The target was a polyhydroxyalkanoic acid system family protein from Hyphomicrobiales.

Target sequence: MAQPIVVTVSHSLGAAEAQRRIARGLEKGKTELSAVFSAFEADWKANHADLRLVALHQQVTAGLDVFDDVVRVEVSLPWYLSALQDKIAGVLKRQSEKALQIGQG

Starting nanobody, numbered sequentially along its chain: QVQLVESGGALVQPGGSLRLSCAASGFTISSYFMRWYRQAPGKEREWVAGMDTDSRYTSYEDSVKGRFTISRDDARNTVYLQMNSLKPEDTAVYYCNVMYDGQYWGQGTQVTVSS

Computed backbone of the complex, before any changes:
């Protein structure tokens, strides 16, 4: 029973500031993201990004949406990557939290 | 089998309105983030609007804000895009999208805005 991975991170920054930080964090956080993903690209339009990720040599797609009080990442995994579900969710959550912090980290 | 079927596209004059429908089957839309994309002739498909599972979180591409409204009817398993104040640059094939156990698209519905 494969299900999409859904990661949500609460914040109080407002959508514009959160989007700026997430976009900047994706550029700066490549090293930690490479622990799971060998590649990732983001195609931004307003507060939404289409993400193209590579894990174990397979392309994985994700949607990232930035709202006033939450950032949501939704990842669709093929069944043969389901063993990585918790690791992928953990990395995405940690990187999103790191990017959203204001002088707190 | 996940299936998305868009309908409601038509030829309309500038300033007109249309409501697009996306009927879903094979899954229950209430648990998924539903999205609309569009593709104009000679361009890449681009995101237009999205709606979270509880309808509190909606987002729109800048050029459609205030004119387009995404909504859904969970009982009919259908997502809608209400398009008002239509402009020629809104001319495109409109696609419904969901990430379930893969990324799924409908066949699209043609919207043409021309006088």
């Amino acid at each position: 029973m494969a299900q999409p991975i859904v990661v949500t991170v609460s914040h109080s920054l407002g959508a514009a500031e959160a989007q700026r930080r997430i976009a900047r964090g994706l550029e700066k956080g490549k090293t930690e993201l490479s622990a799971v993903f060998s590649a990732f690209e983001a195609d931004w339009k307003a507060n939404h990004a289409d993400l193209r990720l590579v894990a174990l040599h397979q392309q994985v797609t994700a949607g990232l949406d930035v709202f006033d009080d939450v950032v949501r990442v939704e990842v669709s995994l093929p069944w043969y990557l389901s063993a990585l579900q918790d690791k992928i969710a953990g990395v995405l959550k940690r990187q999103s939290e790191k990017a959203l912090q204001i002088g707190q980290g | 089998q996940v299936q998305l079927v868009e309908s409601g596209g038509a030829l309309v004059q500038p300033g007109g309105s249309l409501r697009l429908s996306c009927a879903a089957s094979g899954f229950t839309i209430s648990s998924y983030f539903m999205r609309w994309y569009r593709q104009a002739p000679g361009k890449e498909r681009e995101w237009v609007a999205g709606m979270d599972t509880d309808s509190r979180y909606t987002s729109y591409e800048d050029s459609v804000k205030g004119r387009f409204t995404i909504s859904r009817d969970d009982a009919r398993n259908t997502v809608y895009l209400q398009m008002n104040s239509l402009k020629p640059e809104d001319t495109a094939v409109y696609y419904c999208n969901v990430m379930y156990d893969g990324q799924y698209w409908g066949q699209g519905t043609q919207v043409t805005v021309s006088s």

All structures and binding effects were model predictions, and experiments might show otherwise.

The first candidate carried Arg35His in the binder's CDR1. Arg35 had lain against target His48 and formed salt bridges with Asp65 and Glu74. The candidate ranked about level with the starting design, which remained the parent. His35 hydrogen-bonded to target Glu74, perhaps partly offsetting the lost salt bridges.

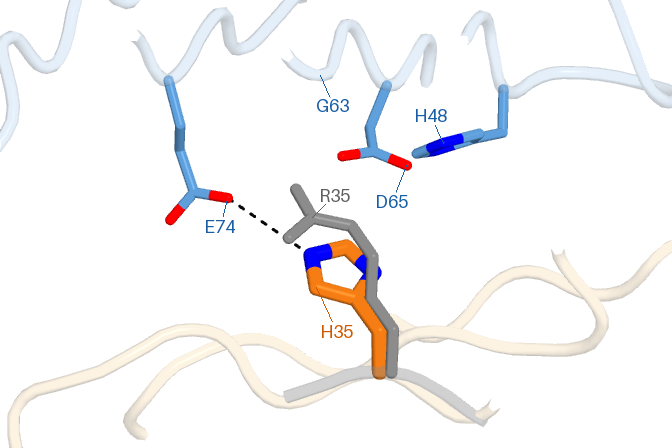
Arg35His near target His48, Asp65 and Glu74, with the old side chain gray, the new one orange and target residues blue. In every panel, a dashed line is a polar contact in that particular model; the discussion ignores those that don't recur across predictions.

Phe33Asp replaced a CDR1 ring that rested on target Asp65, Phe67 and Arg72. Predicted binding was weaker, and the parent was kept. The model could not place this candidate reliably. A carboxylate probably suited the spot poorly, with target Asp65 and Glu74 nearby.

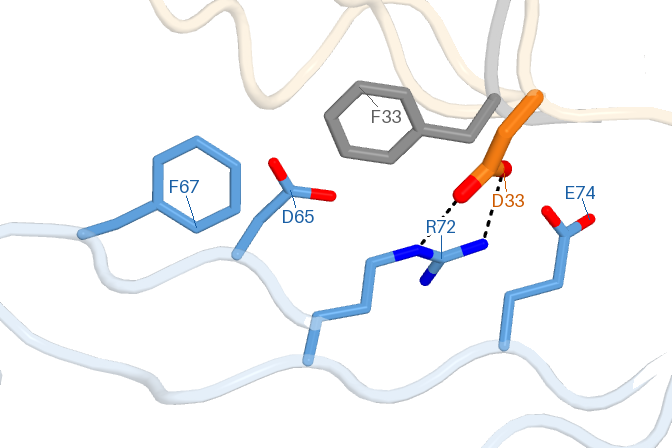
Phe33Asp beside target Asp65, Phe67, Arg72 and Glu74.

In CDR2, Tyr57Asp removed a side chain that contacted target Phe67, Asp69 and Val70 and hydrogen-bonded to Asp69. This candidate ranked far lower and had no dependable binding geometry. Aspartate likely gave up the ring's packing while bringing a like charge toward target Asp69.

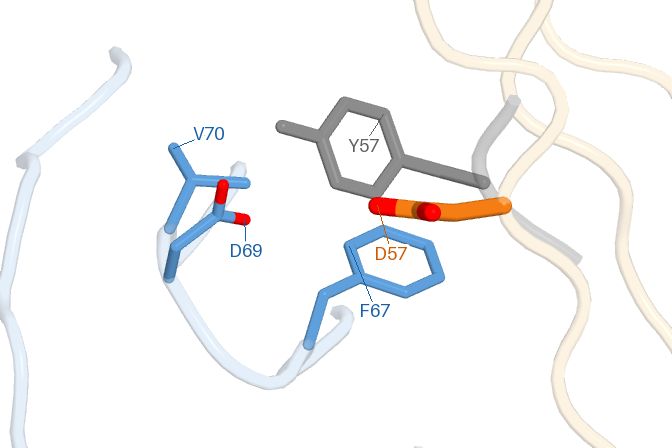
Tyr57Asp with target Phe67, Asp69 and Val70.

Thr58Gly/Tyr100Glu/Asp101Thr altered three lightly engaged residues. Thr58 in CDR2 grazed target Phe67, while in CDR3 Tyr100 brushed Gln3, Pro4 and Ser76, and Asp101 brushed Ala2, Ser76 and Leu77. By the model, the candidate was much less likely to bind. Its placement was uncertain, and the substitutions' effects could not be separated.

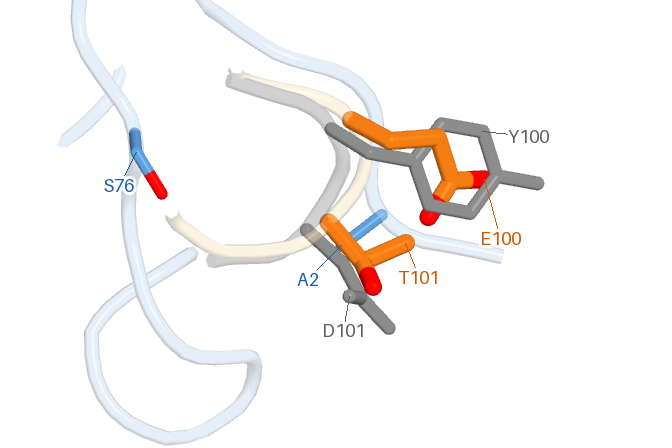
Asp101Thr and Tyr100Glu near target Ala2 and Ser76.

Tyr100Arg changed only the tyrosine that skimmed target Gln3, Pro4 and Ser76. The candidate ranked higher and became the parent. Arg100 made similarly light contacts, extending to target Ala2 and Leu77. Binder Gln103 gained a hydrogen bond to target Thr61 and Met99 reached Val75, although binder Asp52 lost its salt bridge to Arg72. This mixed exchange did not clearly explain the gain.

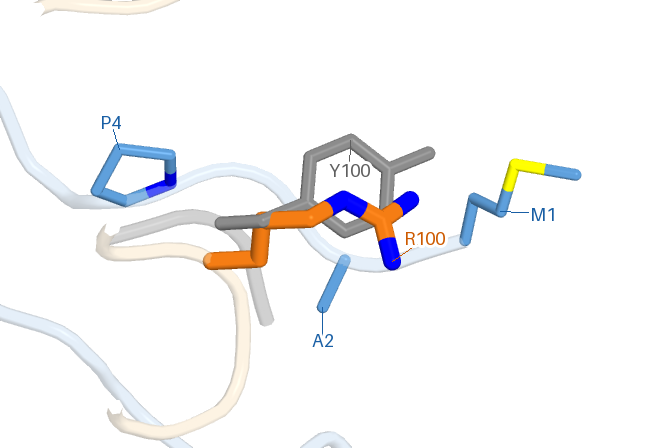
Tyr100Arg near target Met1, Ala2 and Pro4.

Tyr32Phe/Phe33Pro/Arg35Leu reworked CDR1. Tyr32 had lightly touched the target's N-terminus, Phe33 had rested on Phe67 and Arg72, and Arg35 had paired with Asp65 and Glu74. The model predicted much weaker binding than for the parent and settled on no clear complex. Losing the ring and salt bridges together may have contributed, as may proline's constraint on the backbone.

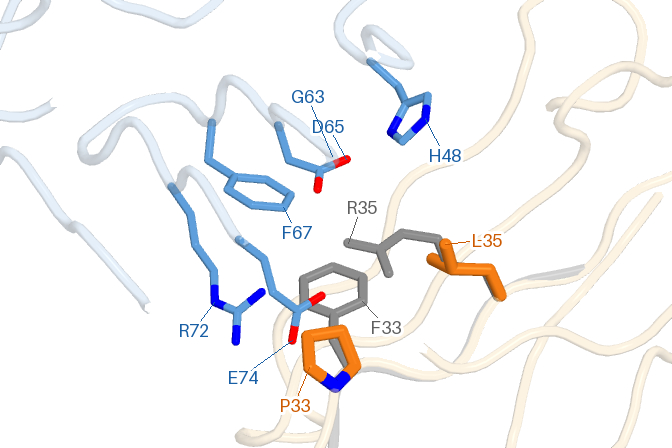
Arg35Leu and Phe33Pro laid onto the parent's pose, near target Asp65, Phe67, Arg72 and Glu74.

Arg35Lys/Thr58Leu/Met99Val touched all three CDRs. Arg35 had bridged to target Asp65 and Glu74, Thr58 had grazed Phe67, and Met99 had lain across Ala62, Glu74, Val75 and Ser76. The candidate fell far below the parent in rank and could not be positioned with confidence. Keeping a positive charge at position 35 was thus insufficient in this combination, though no single substitution could be blamed.

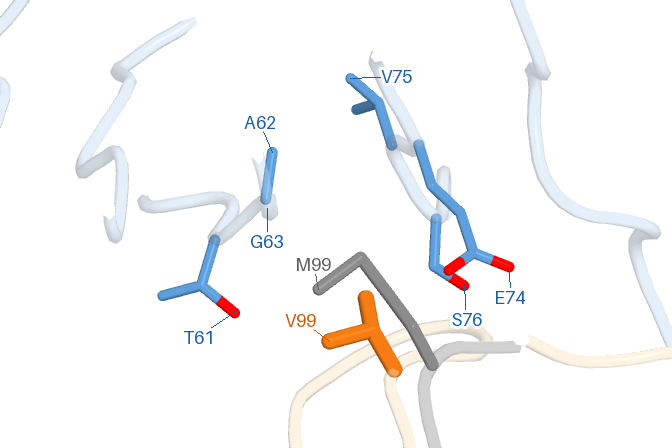
Met99Val near target Ala62, Glu74, Val75 and Ser76.

Phe33His exchanged the ring lying on target Phe67 and Arg72 for a smaller, polar one. This candidate was predicted to bind much more tightly and was carried forward. His33 sat against target Asp65 and Glu74. Binder Asp52 regained its salt bridge with target Arg72, binder Arg35 no longer crowded that like charge, and Arg100 and Asp101 gained backbone hydrogen bonds to target Ser76. Imidazole probably suited this acidic patch better than either a nonpolar ring or a carboxylate.

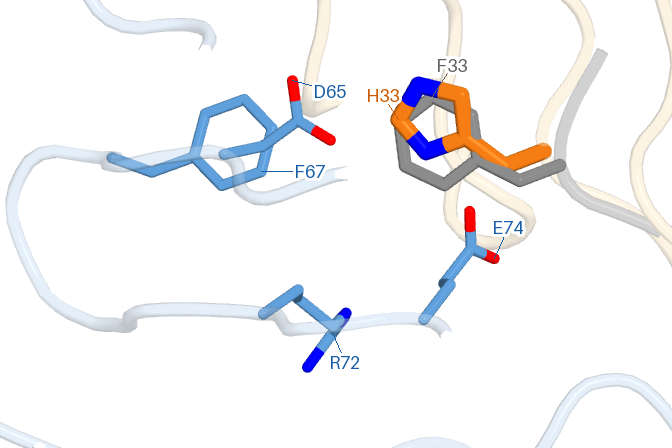
Phe33His among target Asp65, Phe67, Arg72 and Glu74.

Tyr57Trp enlarged the ring that met target Phe67, Asp69 and Val70. It ranked far below the new parent. Trp57 nevertheless kept those contacts, including the hydrogen bond to Asp69. Binder His33 gained a hydrogen bond to target Arg72, but binder Arg35 again lay close to that arginine. Repulsion may have played a part, yet the contacts did not account for so large a drop.

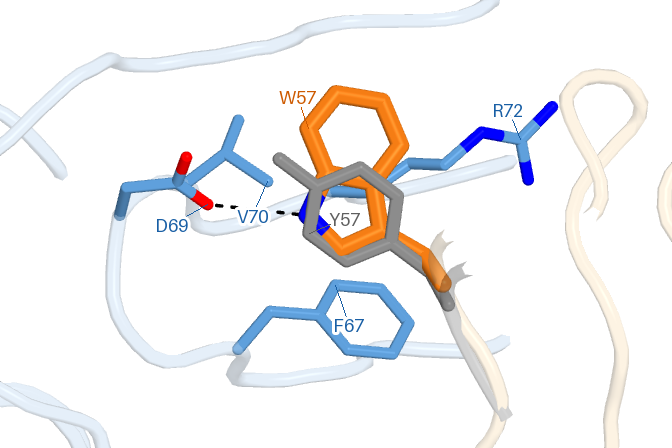
Tyr57Trp with target Phe67, Asp69, Val70 and Arg72.

Met99Pro/Arg100His/Gly102Glu targeted CDR3, where Met99 contacted target Pro4, Ala62, Glu74, Val75 and Ser76, and both Arg100 and Gly102 made backbone hydrogen bonds to Ser76. The model judged binding much less likely and gave no trustworthy arrangement. Proline might have distorted the loop, but it was not tested alone.

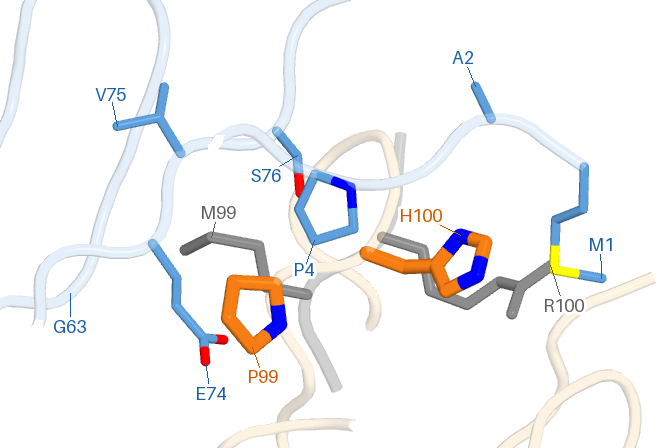
Met99Pro and Arg100His near target Met1, Pro4, Glu74 and Ser76.

His33Ala/Met99Pro/Gly102Glu combined two of those CDR3 substitutions with removal of the imidazole that lay on target Asp65 and Glu74. Predicted binding was again far weaker than the parent's, with the complex left uncertain. Retaining Arg100 did not rescue a candidate that had lost two well-engaged side chains.

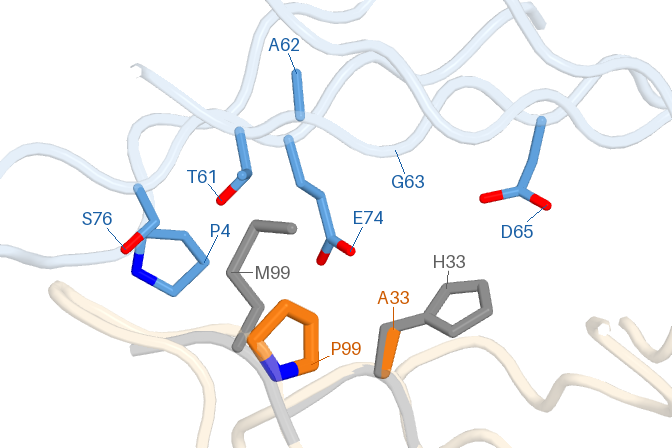
Met99Pro and His33Ala laid onto the parent's pose, near target Ala62, Asp65, Glu74 and Ser76.

Ser59Trp placed a large ring in CDR2, where serine had only skimmed target Asp65 and Phe67. The candidate ranked much lower and was not reliably placed. There may have been too little room for an indole at this position.

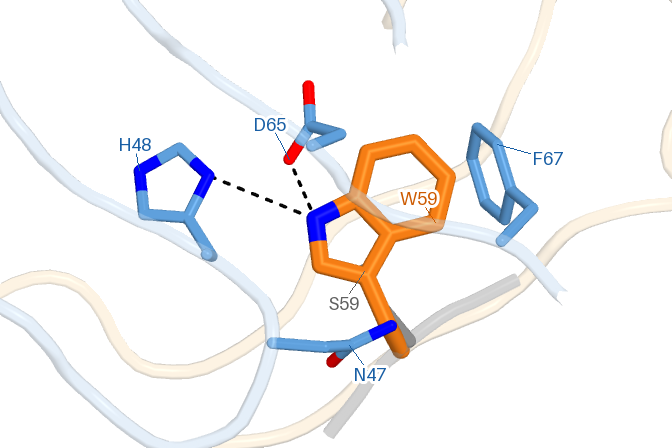
Ser59Trp near target Asn47, His48, Asp65 and Phe67.

Thr58Gly, now tested alone, removed a side chain with only marginal contact to target Phe67. By the model, binding became far less likely, and no clear geometry emerged. So slight a contact did not explain the loss. Glycine may instead have loosened the backbone supporting binder Tyr57.

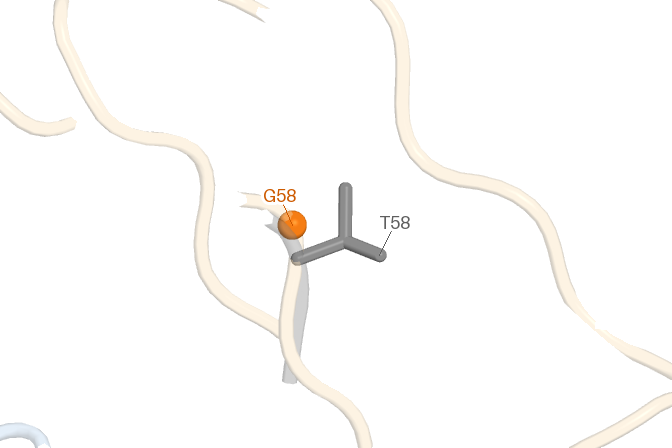
Thr58Gly, with no target residue near enough to be drawn.

Arg100Glu reversed the charge of a residue that made a backbone hydrogen bond to target Ser76. The candidate was predicted to bind much more weakly. Glu100 rested on target Met1 and lacked that bond, while binder His33 lost contact with Glu74 and Met99 with Val75. The acid may have shifted CDR3, disturbing contacts beyond its own.

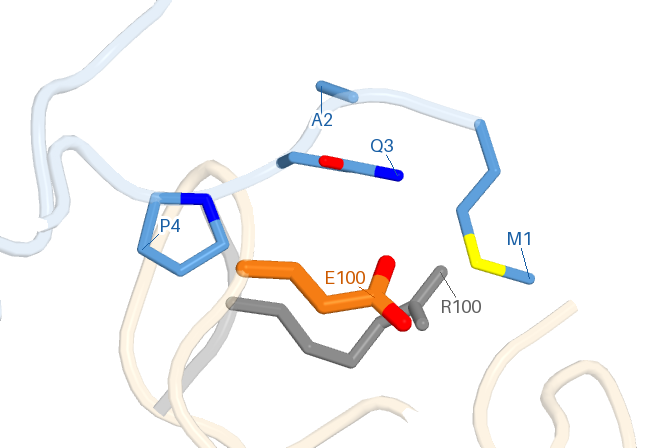
Arg100Glu beside target Met1, Ala2, Gln3 and Pro4.

Met99His replaced the flexible side chain spanning target Pro4, Ala62, Glu74, Val75 and Ser76. It ranked far beneath the parent, without a dependable placement. A rigid, polar ring probably fitted this partly nonpolar surface less well than an aliphatic chain.

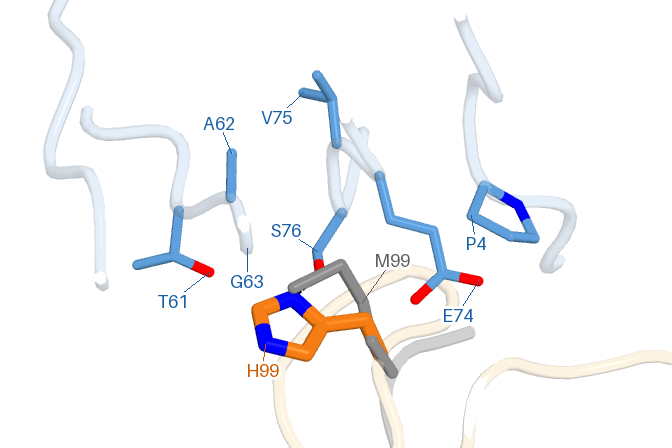
Met99His near target Pro4, Ala62, Glu74, Val75 and Ser76.

Ser55Ala/Met99Leu/Gly102Glu changed a CDR2 serine with no consistent target contact, the same methionine, and the glycine whose backbone bonded to target Ser76. The model predicted tighter binding, and this candidate became the parent. Leu99 lay against target Ala62 and Ser76, Glu102 kept the backbone hydrogen bond, and Ala55 remained unengaged. Leucine plausibly preserved the nonpolar fit, but the gain could not be assigned to one substitution. Glu102, present in two earlier low-ranking candidates, was evidently tolerated in this setting.

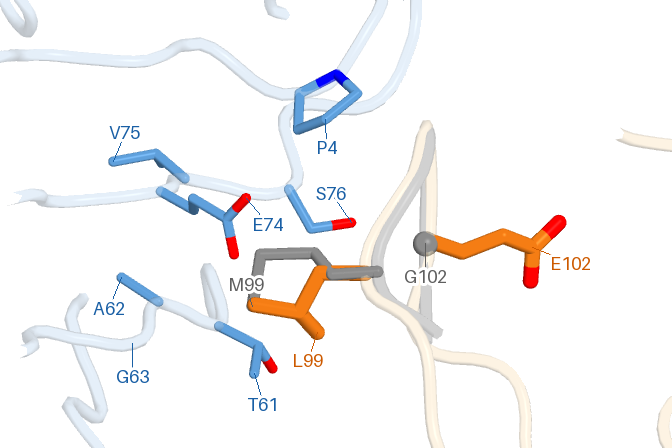
Met99Leu and Gly102Glu near target Ala62, Glu74, Val75 and Ser76.

Tyr57Ser/Thr58Tyr/Glu102Thr replaced the tyrosine on target Phe67, Asp69 and Val70, the threonine grazing Phe67, and the glutamate bonded through its backbone to Ser76. This candidate was much less likely to bind than the new parent, according to the model, which could not place it reliably. Loss of Tyr57 was a plausible cause, given the earlier results there, but was not isolated.

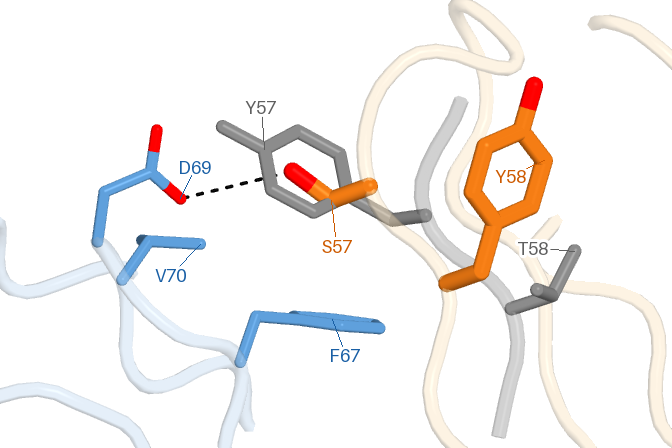
Tyr57Ser and Thr58Tyr with target Phe67, Asp69 and Val70.

Asp52Phe removed a CDR2 carboxylate that touched target Phe67 and formed a salt bridge with Arg72. The candidate ranked far lower, and the parent stood. Phe52 spread over target Gly63, Asp65, Phe67, Arg72 and Glu74, but binder His33 lost its contacts with Asp65 and Glu74, and Arg35 its packing on His48. The broader contact apparently could not repay the loss of the salt bridge and the displacement of His33.

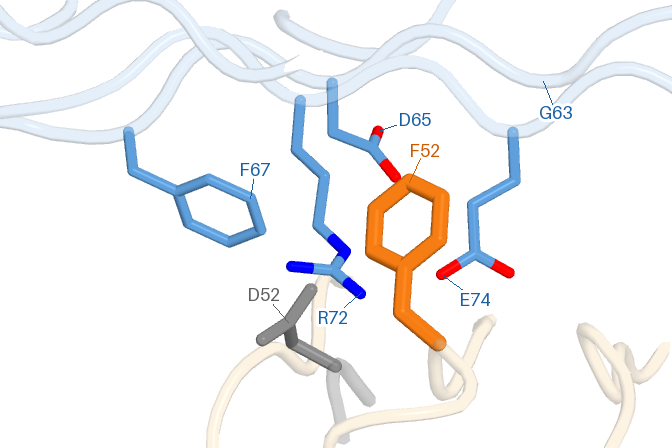
Asp52Phe among target Gly63, Asp65, Phe67, Arg72 and Glu74.

The best design overall carried Phe33His/Ser55Ala/Met99Leu/Tyr100Arg/Gly102Glu. It ranked far above the starting nanobody, and its interface was predicted with confidence.

Final sequence: QVQLVESGGALVQPGGSLRLSCAASGFTISSYHMRWYRQAPGKEREWVAGMDTDARYTSYEDSVKGRFTISRDDARNTVYLQMNSLKPEDTAVYYCNVLRDEQYWGQGTQVTVSS

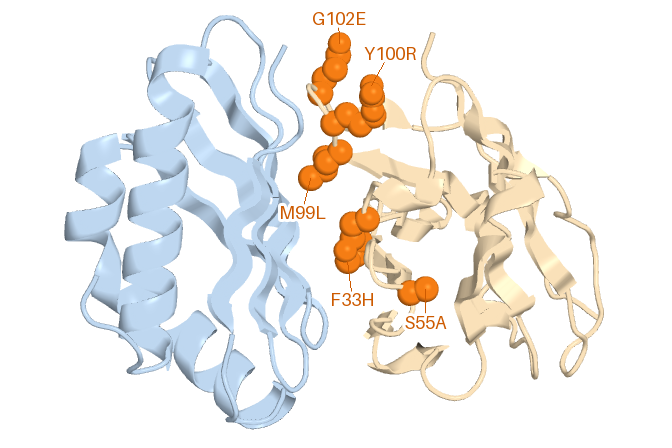
The whole final complex, with the target pale blue, the binder pale orange and side chains differing from the start as orange spheres.

The predictions favored a binder that matched the charged patch on the target's strands: a small polar ring, His33, against target Asp65 and Glu74, Arg35 paired with the same acids (histidine was also tolerated in the starting design), and Asp52 opposite target Arg72. They favored tyrosine specifically at binder position 57, on target Phe67, Asp69 and Val70, followed by Thr58 and a small residue at 59. In CDR3, they favored an aliphatic leucine or methionine at 99, arginine at 100, and a backbone able to hydrogen-bond to target Ser76. Binder framework residues Tyr37, Glu46, Trp47 and Glu61 contacted the target's Lys45, His48 and Asp50 region but were never varied. The substitutions to avoid, by the model, were acids at binder positions 33, 57 and 100, glycine at 58, histidine at 99, and added aromatic bulk at 52, 57 or 59, even where it preserved or widened contact.